Scientist: What is the starting design, and how does it sit on its target, a winged helix-turn-helix domain-containing protein from the Terrabacteria group?

The target sequence is: MLARIRVLTRRKGEVIIEKIEFGDLVLSLSTCELECNGKSIHLAYKEFEIMKLLMYHPKILTSKEELINSVWGNDREAIDNNVEAYISFLRKKLLFLKSKVTIKVIRKVGYHLEYSDA

The starting minibinder, 69 residues long, is: GTEDVRRAIAEIRDALRNAPDSAVFPIFQAIERAQEEARDPDDKAQLLELLLAIFDWNNRVTNREAANQ

Backbone model:
Amino acid sequence: MLARIRVLTRRKGEVIIEKIEFGDLVLSLSTCELECNGKSIHLAYKEFEIMKLLMYHPKILTSKEELINSVWGNDREAIDNNVEAYISFLRKKLLFLKSKVTIKVIRKVGYHLEYSDA
Amino acid sequence: GTEDVRRAIAEIRDALRNAPDSAVFPIFQAIERAQEEARDPDDKAQLLELLLAIFDWNNRVTNREAANQ
Repeated sequence: MLARIRVLTRRKGEVIIEKIEFGDLVLSLSTCELECNGKSIHLAYKEFEIMKLLMYHPKILTSKEELINSVWGNDREAIDNNVEAYISFLRKKLLFLKSKVTIKVIRKVGYHLEYSDA
Repeated sequence: GTEDVRRAIAEIRDALRNAPDSAVFPIFQAIERAQEEARDPDDKAQLLELLLAIFDWNNRVTNREAANQ
């Protein structure tokens, strides 16, 4: 299942991505809120940036290095433990929302999203 | 068991009043472990309250870090 992206096109053709949808999740880019079935939770800034990237191409594996580069840039303060900490918070927030979306890891390869409608 | 869960709840509450920001993740992990063992509905409710508190704390920590970058 591909992500559905809702955009707002401003006058003169400017495109602004307002929401990203995948499975039972809606991520609001204007509020940093993740919604599932009418229930919502705010994502911390780094959690938001990670979830945004994962939801943009949910079936494509995103490596830990790619997450670091995209969310922290070349900041030397980014370490593997920080990525895993934010992934752990996101997983707990998904559980809190009772979402059927899970963050999967393939060891030494990367992260992607799965949606289980079973 | 139950005694361990209630001890953990008390320790987590104390830590939330006093711990430095660097303890956010260790406290989060302690909450998760206690949630796995909890059986009593009152203990589960307290752990959910603590989980929401740690979410709020992490939001504040992350926002301060972003503002300082």

Colleague: It has no reliable placement on the target. All structures and outcomes here are computed, and none is confirmed by measurement.

Scientist: Each trial changes the binder's running best, initially the starting design. What does N58W in helix 3 do?

Colleague: It is predicted to be beneficial and is kept. The binder now has a defined position, with W58 hydrogen-bonding to target E47 and resting against target A85, Y86 and F89. Tryptophan's broad ring and NH donor plausibly suit this mixed nonpolar and polar patch.

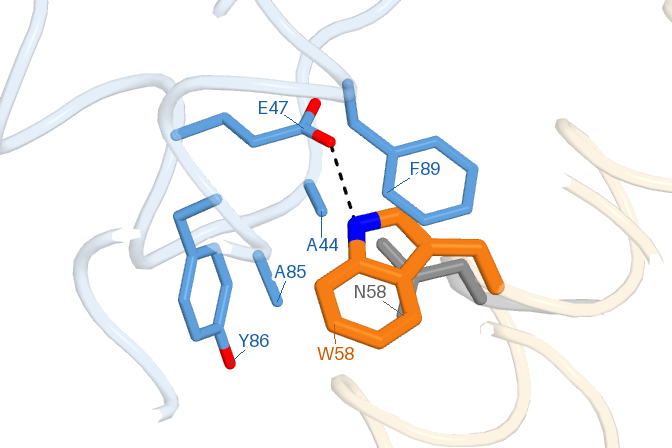
N58W is shown with the old side chain gray, the new one orange, and target A44, E47, A85, Y86 and F89 blue. These views use one predicted model apiece and draw its polar contacts as dashes; the text goes by what most predictions agree on, which may be fewer bonds.

Scientist: What about W58Q?

Colleague: It is inferior by the score, so W58 stays. The placement becomes uncertain. Glutamine can donate a hydrogen bond, but probably cannot replace the ring against target Y86 and F89.

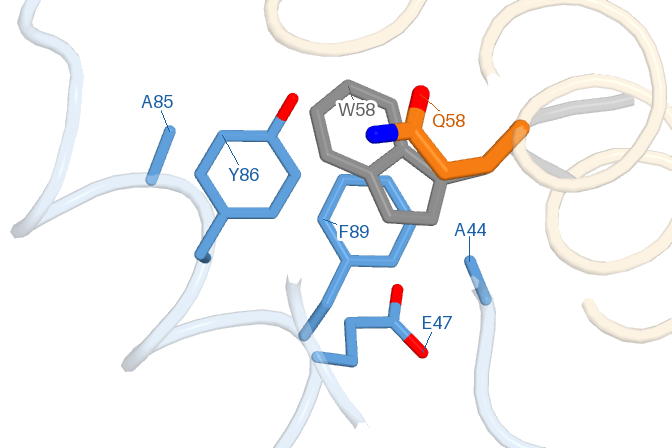
W58Q is shown beside target E47, A85, Y86 and F89.

Scientist: How does L48E in helix 3 fare?

Colleague: The modelled interface improves, and E48 joins the running best. Both leucine and glutamate lie against target F96. Elsewhere, binder F55 gains contact with F96, and binder N63 gains a hydrogen bond to the backbone of target Y45, suggesting that the helix settles differently.

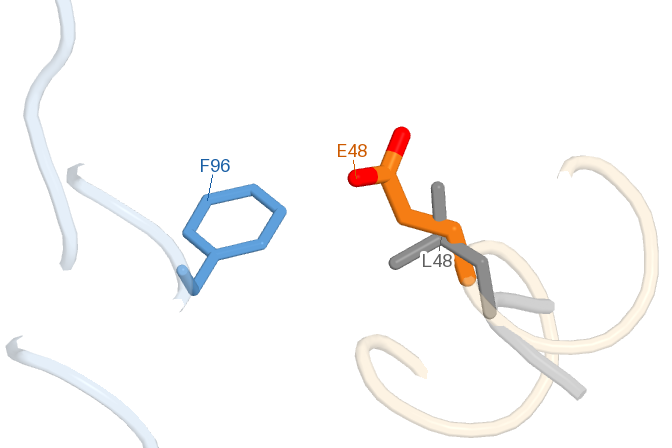
L48E is shown beside target F96.

Scientist: And W58Q with E48 present?

Colleague: It is far inferior by the score and is dropped. W58's bond to target E47 and its ring packing give way to an unsettled pose, so E48 apparently cannot compensate.

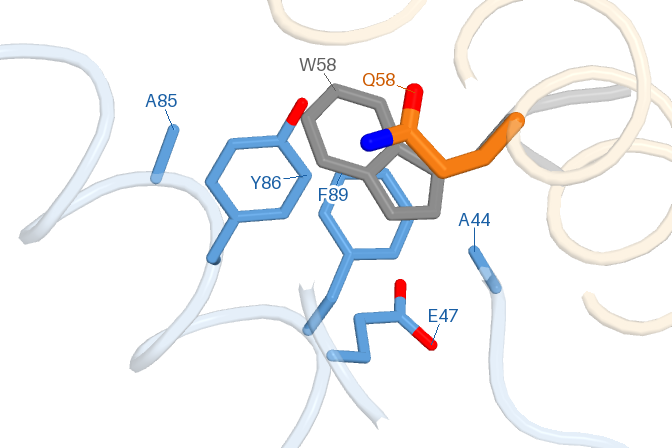
W58Q is shown near target E47, Y86 and F89.

Scientist: What happens with Q35S in helix 2?

Colleague: The prediction is strongly deleterious, so Q35 stays. Glutamine hydrogen-bonds to target K92, whereas the serine variant has no dependable placement. Serine may be too short to reach the lysine.

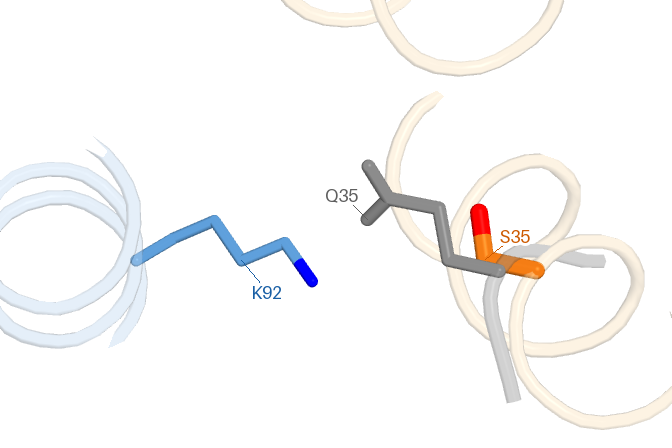
Q35S is shown beside target K92.

Scientist: And L52A in helix 3?

Colleague: The modelled interface deteriorates sharply, and L52 is retained. Leucine sits against target F96, and with alanine the binder's position is unclear. A methyl group probably covers too little of that ring.

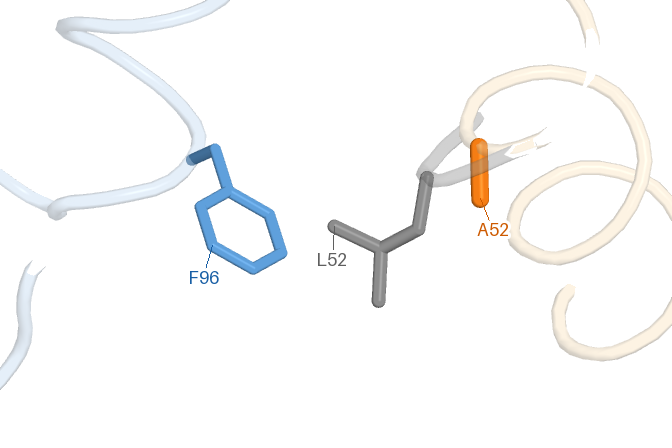
L52A is shown beside target F96.

Scientist: What does W58H do?

Colleague: It is far inferior by the score and is set aside. No convincing arrangement emerges. Histidine is aromatic and can donate a hydrogen bond, but may be too small to span target E47, A85, Y86 and F89 as tryptophan does.

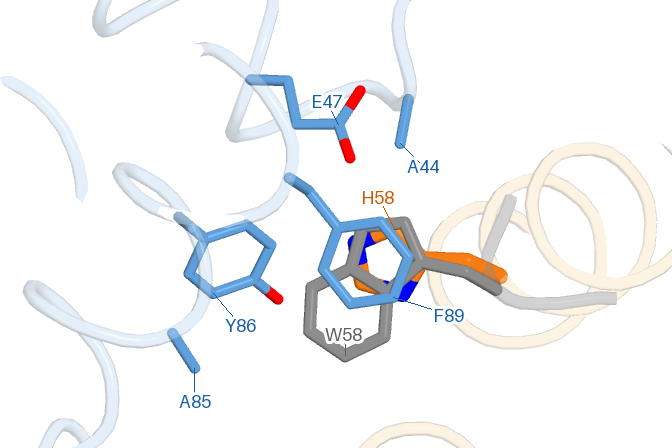
W58H is shown with target E47, A85, Y86 and F89.

Scientist: How about E48K?

Colleague: It is predicted to be strongly deleterious, so E48 remains. Glutamate contacts target F96, while lysine leaves the pose unresolved. The target helix bearing F96 also carries K92 and K93, which may favor a negative charge over a positive one.

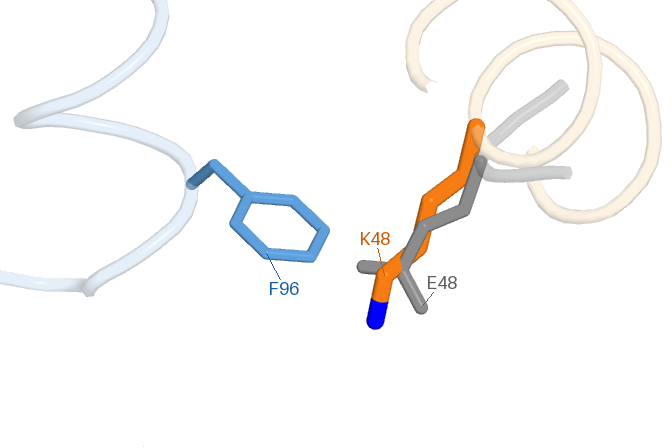
E48K is shown beside target F96.

Scientist: What comes of E32N in helix 2?

Colleague: The modelled interface improves greatly, and N32 is carried forward. Glutamate only leans against target K92, while asparagine keeps that contact and adds a hydrogen bond. The shorter amide seems better positioned, and here geometry may count for more than opposite charges.

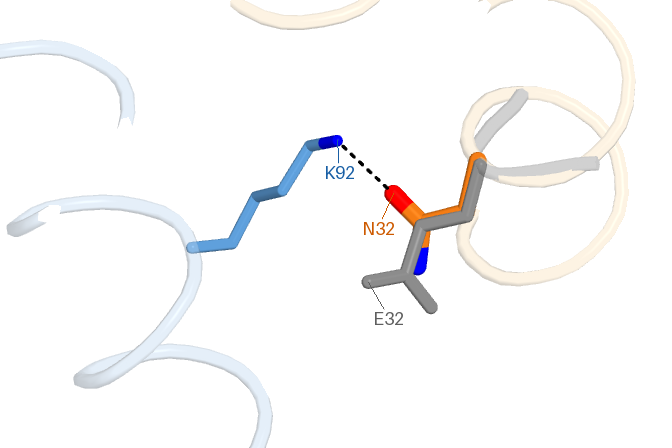
E32N is shown beside target K92.

Scientist: And D42S together with W57R, both in helix 3?

Colleague: The pair is superior by the score, and both enter the running best. Neither position touches the target consistently, before or after. The contacts do not explain the gain, and neither change can be credited alone.

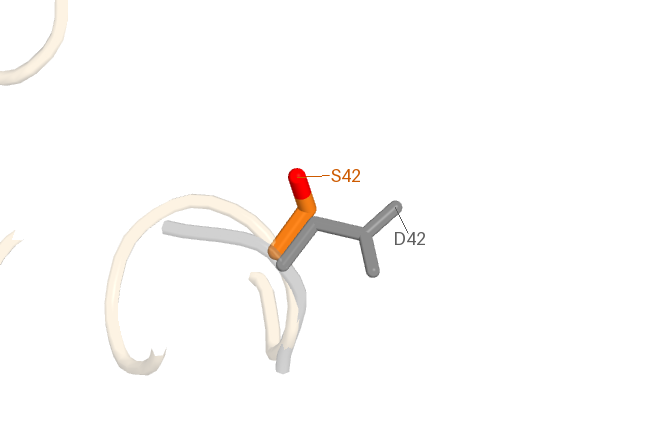
D42S is shown with no target residue close enough to draw.

Scientist: How does W58R fare?

Colleague: The prediction is strongly deleterious, and W58 stays. The binder loses its defined position. Arginine could in principle pair with target E47, but is probably a poor substitute for the ring against target A85, Y86 and F89.

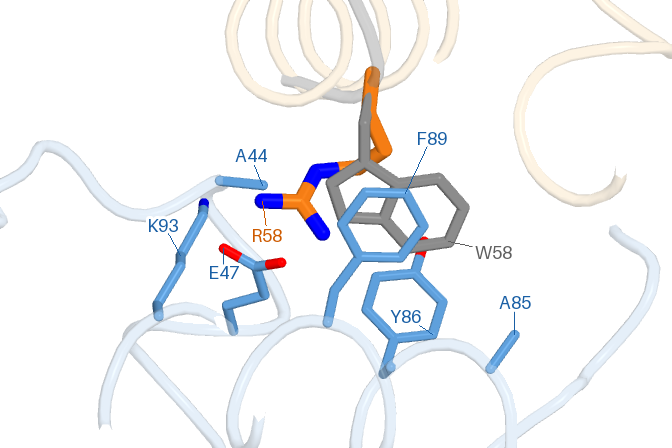
W58R is laid onto the earlier design's pose, near target E47, Y86, F89 and K93.

Scientist: What about Q35E?

Colleague: It is predicted to be about neutral, so the running best keeps Q35. The hydrogen bond to target K92 becomes a salt bridge. Together with the serine result, this suggests that polar reach matters more here than charge.

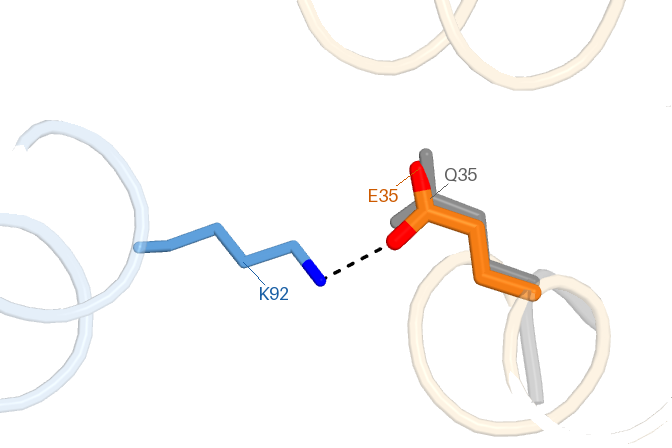
Q35E is shown beside target K92.

Scientist: And W58K?

Colleague: The modelled interface deteriorates severely, and the change is dropped. No trustworthy pose remains. Lysine offers a charge for target E47, but its flexible chain presumably lacks the flat surface that tryptophan presents to target Y86 and F89.

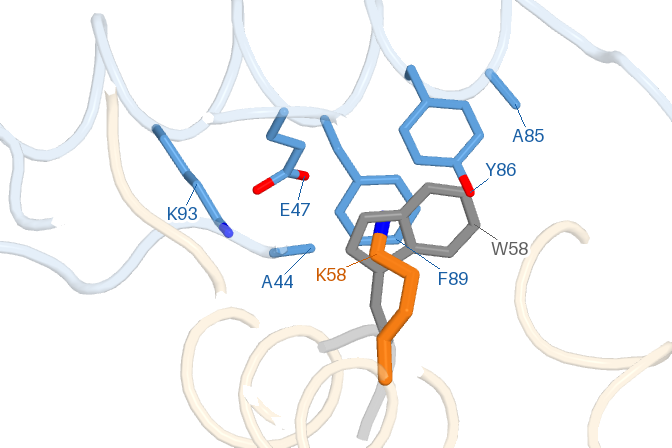
W58K is laid onto the earlier design's pose, beside target E47, Y86, F89 and K93.

Scientist: What do E48F and W58I do together?

Colleague: They are far inferior by the score, and neither is kept. The variant cannot be placed reliably. It replaces both the glutamate against target F96 and the tryptophan bonded to target E47. Isoleucine cannot make that bond, but this trial does not separate the two effects.

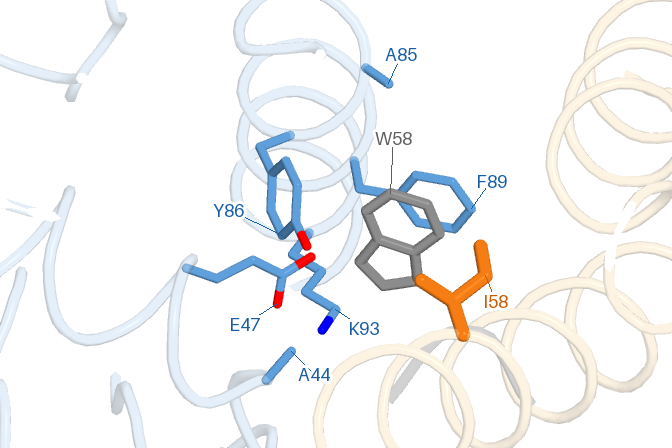
W58I is laid onto the earlier design's pose, with target E47, Y86, F89 and K93.

Scientist: What happens with F28Y in helix 2?

Colleague: It is predicted to be strongly deleterious, so F28 stays. Phenylalanine nestles against target S88, F89 and K92, whereas tyrosine leaves the placement in doubt. The added hydroxyl may be crowded, or buried without a partner.

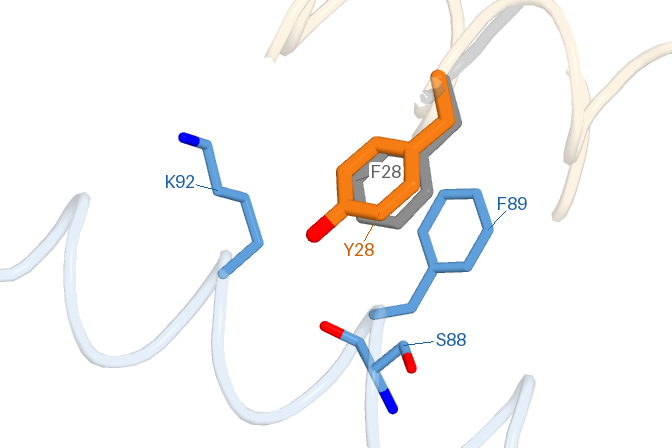
F28Y is laid onto the earlier design's pose, beside target S88, F89 and K92.

Scientist: How about I54E in helix 3?

Colleague: By the score it is far inferior, and I54 remains. Isoleucine only grazes target F89, so that contact hardly explains why the glutamate variant has no settled pose. A charge here might disturb the binder's own packing.

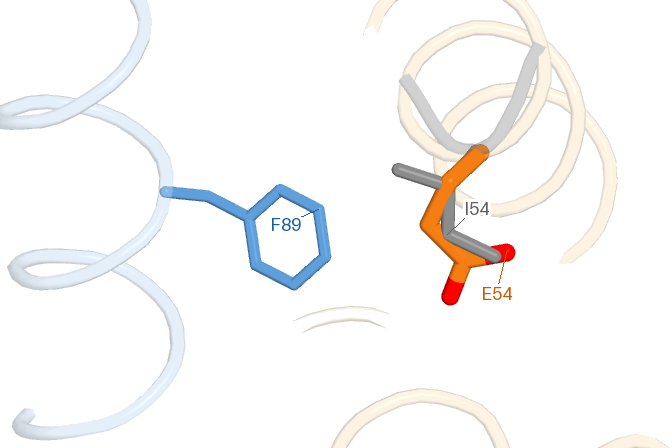
I54E is laid onto the earlier design's pose, near target F89.

Scientist: And F55L in helix 3?

Colleague: The modelled interface deteriorates sharply, so F55 is retained. Its ring contacts target I41, F89, K92, K93 and F96, while the leucine variant finds no clear position. Leucine is also hydrophobic, but probably lacks the size and shape to fill this site.

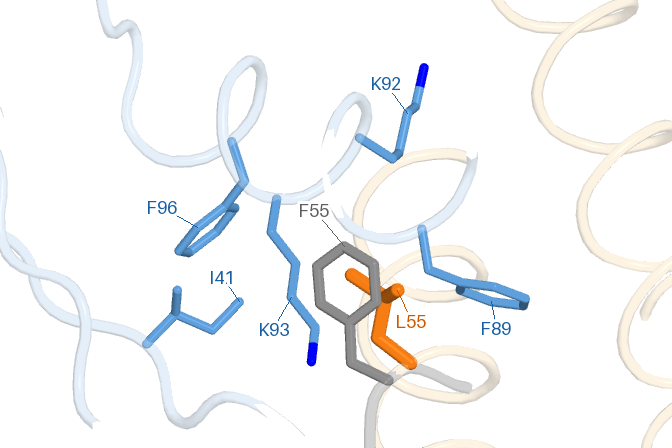
F55L is shown among target I41, F89, K92, K93 and F96.

Scientist: What does E48F do alone?

Colleague: It is predicted to be strongly deleterious and is not kept. Phenylalanine rests against target F96, as glutamate does, so that contact does not explain the loss. Glutamate's advantage over leucine, lysine and phenylalanine suggests a preference for negative charge.

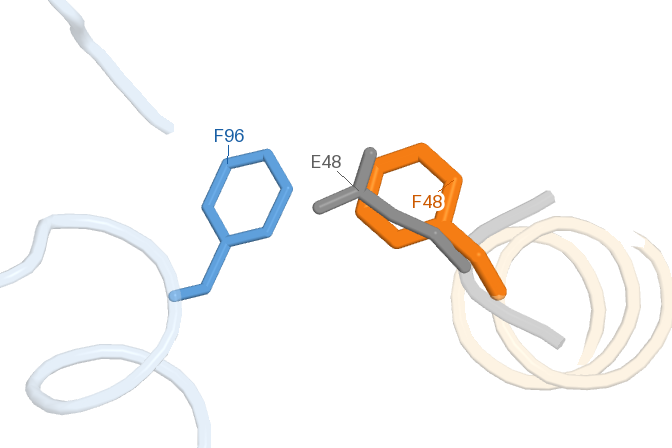
E48F is shown beside target F96.

Scientist: Which design is best overall?

Colleague: The one carrying E32N, D42S, L48E, W57R and N58W. It is far superior to the start by the score, with a confidently predicted interface formed by binder helices 2 and 3.

Its sequence is: GTEDVRRAIAEIRDALRNAPDSAVFPIFQAINRAQEEARDPSDKAQLEELLLAIFDRWNRVTNREAANQ

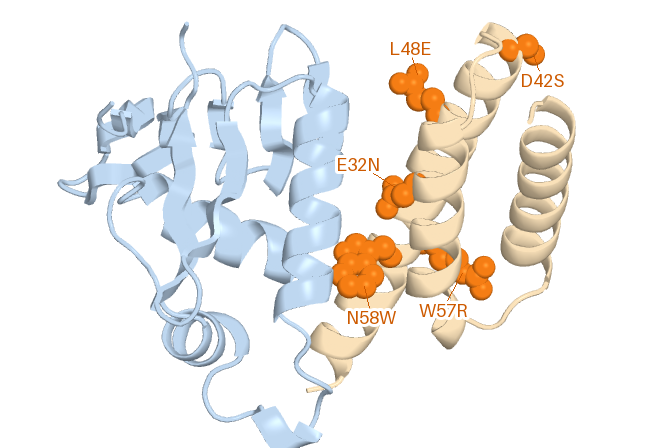
The whole final complex shows the target in pale blue and the binder in pale orange, with side chains that differ from the start as orange spheres.

Scientist: What does this target want from a binder?

Colleague: The predictions favor a closely fitted hydrophobic center. On the binder, that means tryptophan at 58 to reach target E47 while covering A85, Y86 and F89, phenylalanines at 28 and 55 around target F89 and K92, and leucine at 52 against target F96.

Around that center, they favor asparagine at 32 and glutamine or glutamate at 35 as partners for target K92, plus glutamate at 48. Binder N59 and N63 hydrogen-bond to the target backbone at H42, A44 and Y45, and binder F25, L51 and T62 add packing, though no trial varies these positions.

The predictions argue against replacing binder W58, shrinking 35, 52 or 55, adding a hydroxyl at 28, putting glutamate at 54, or placing a positive or hydrophobic side chain at 48.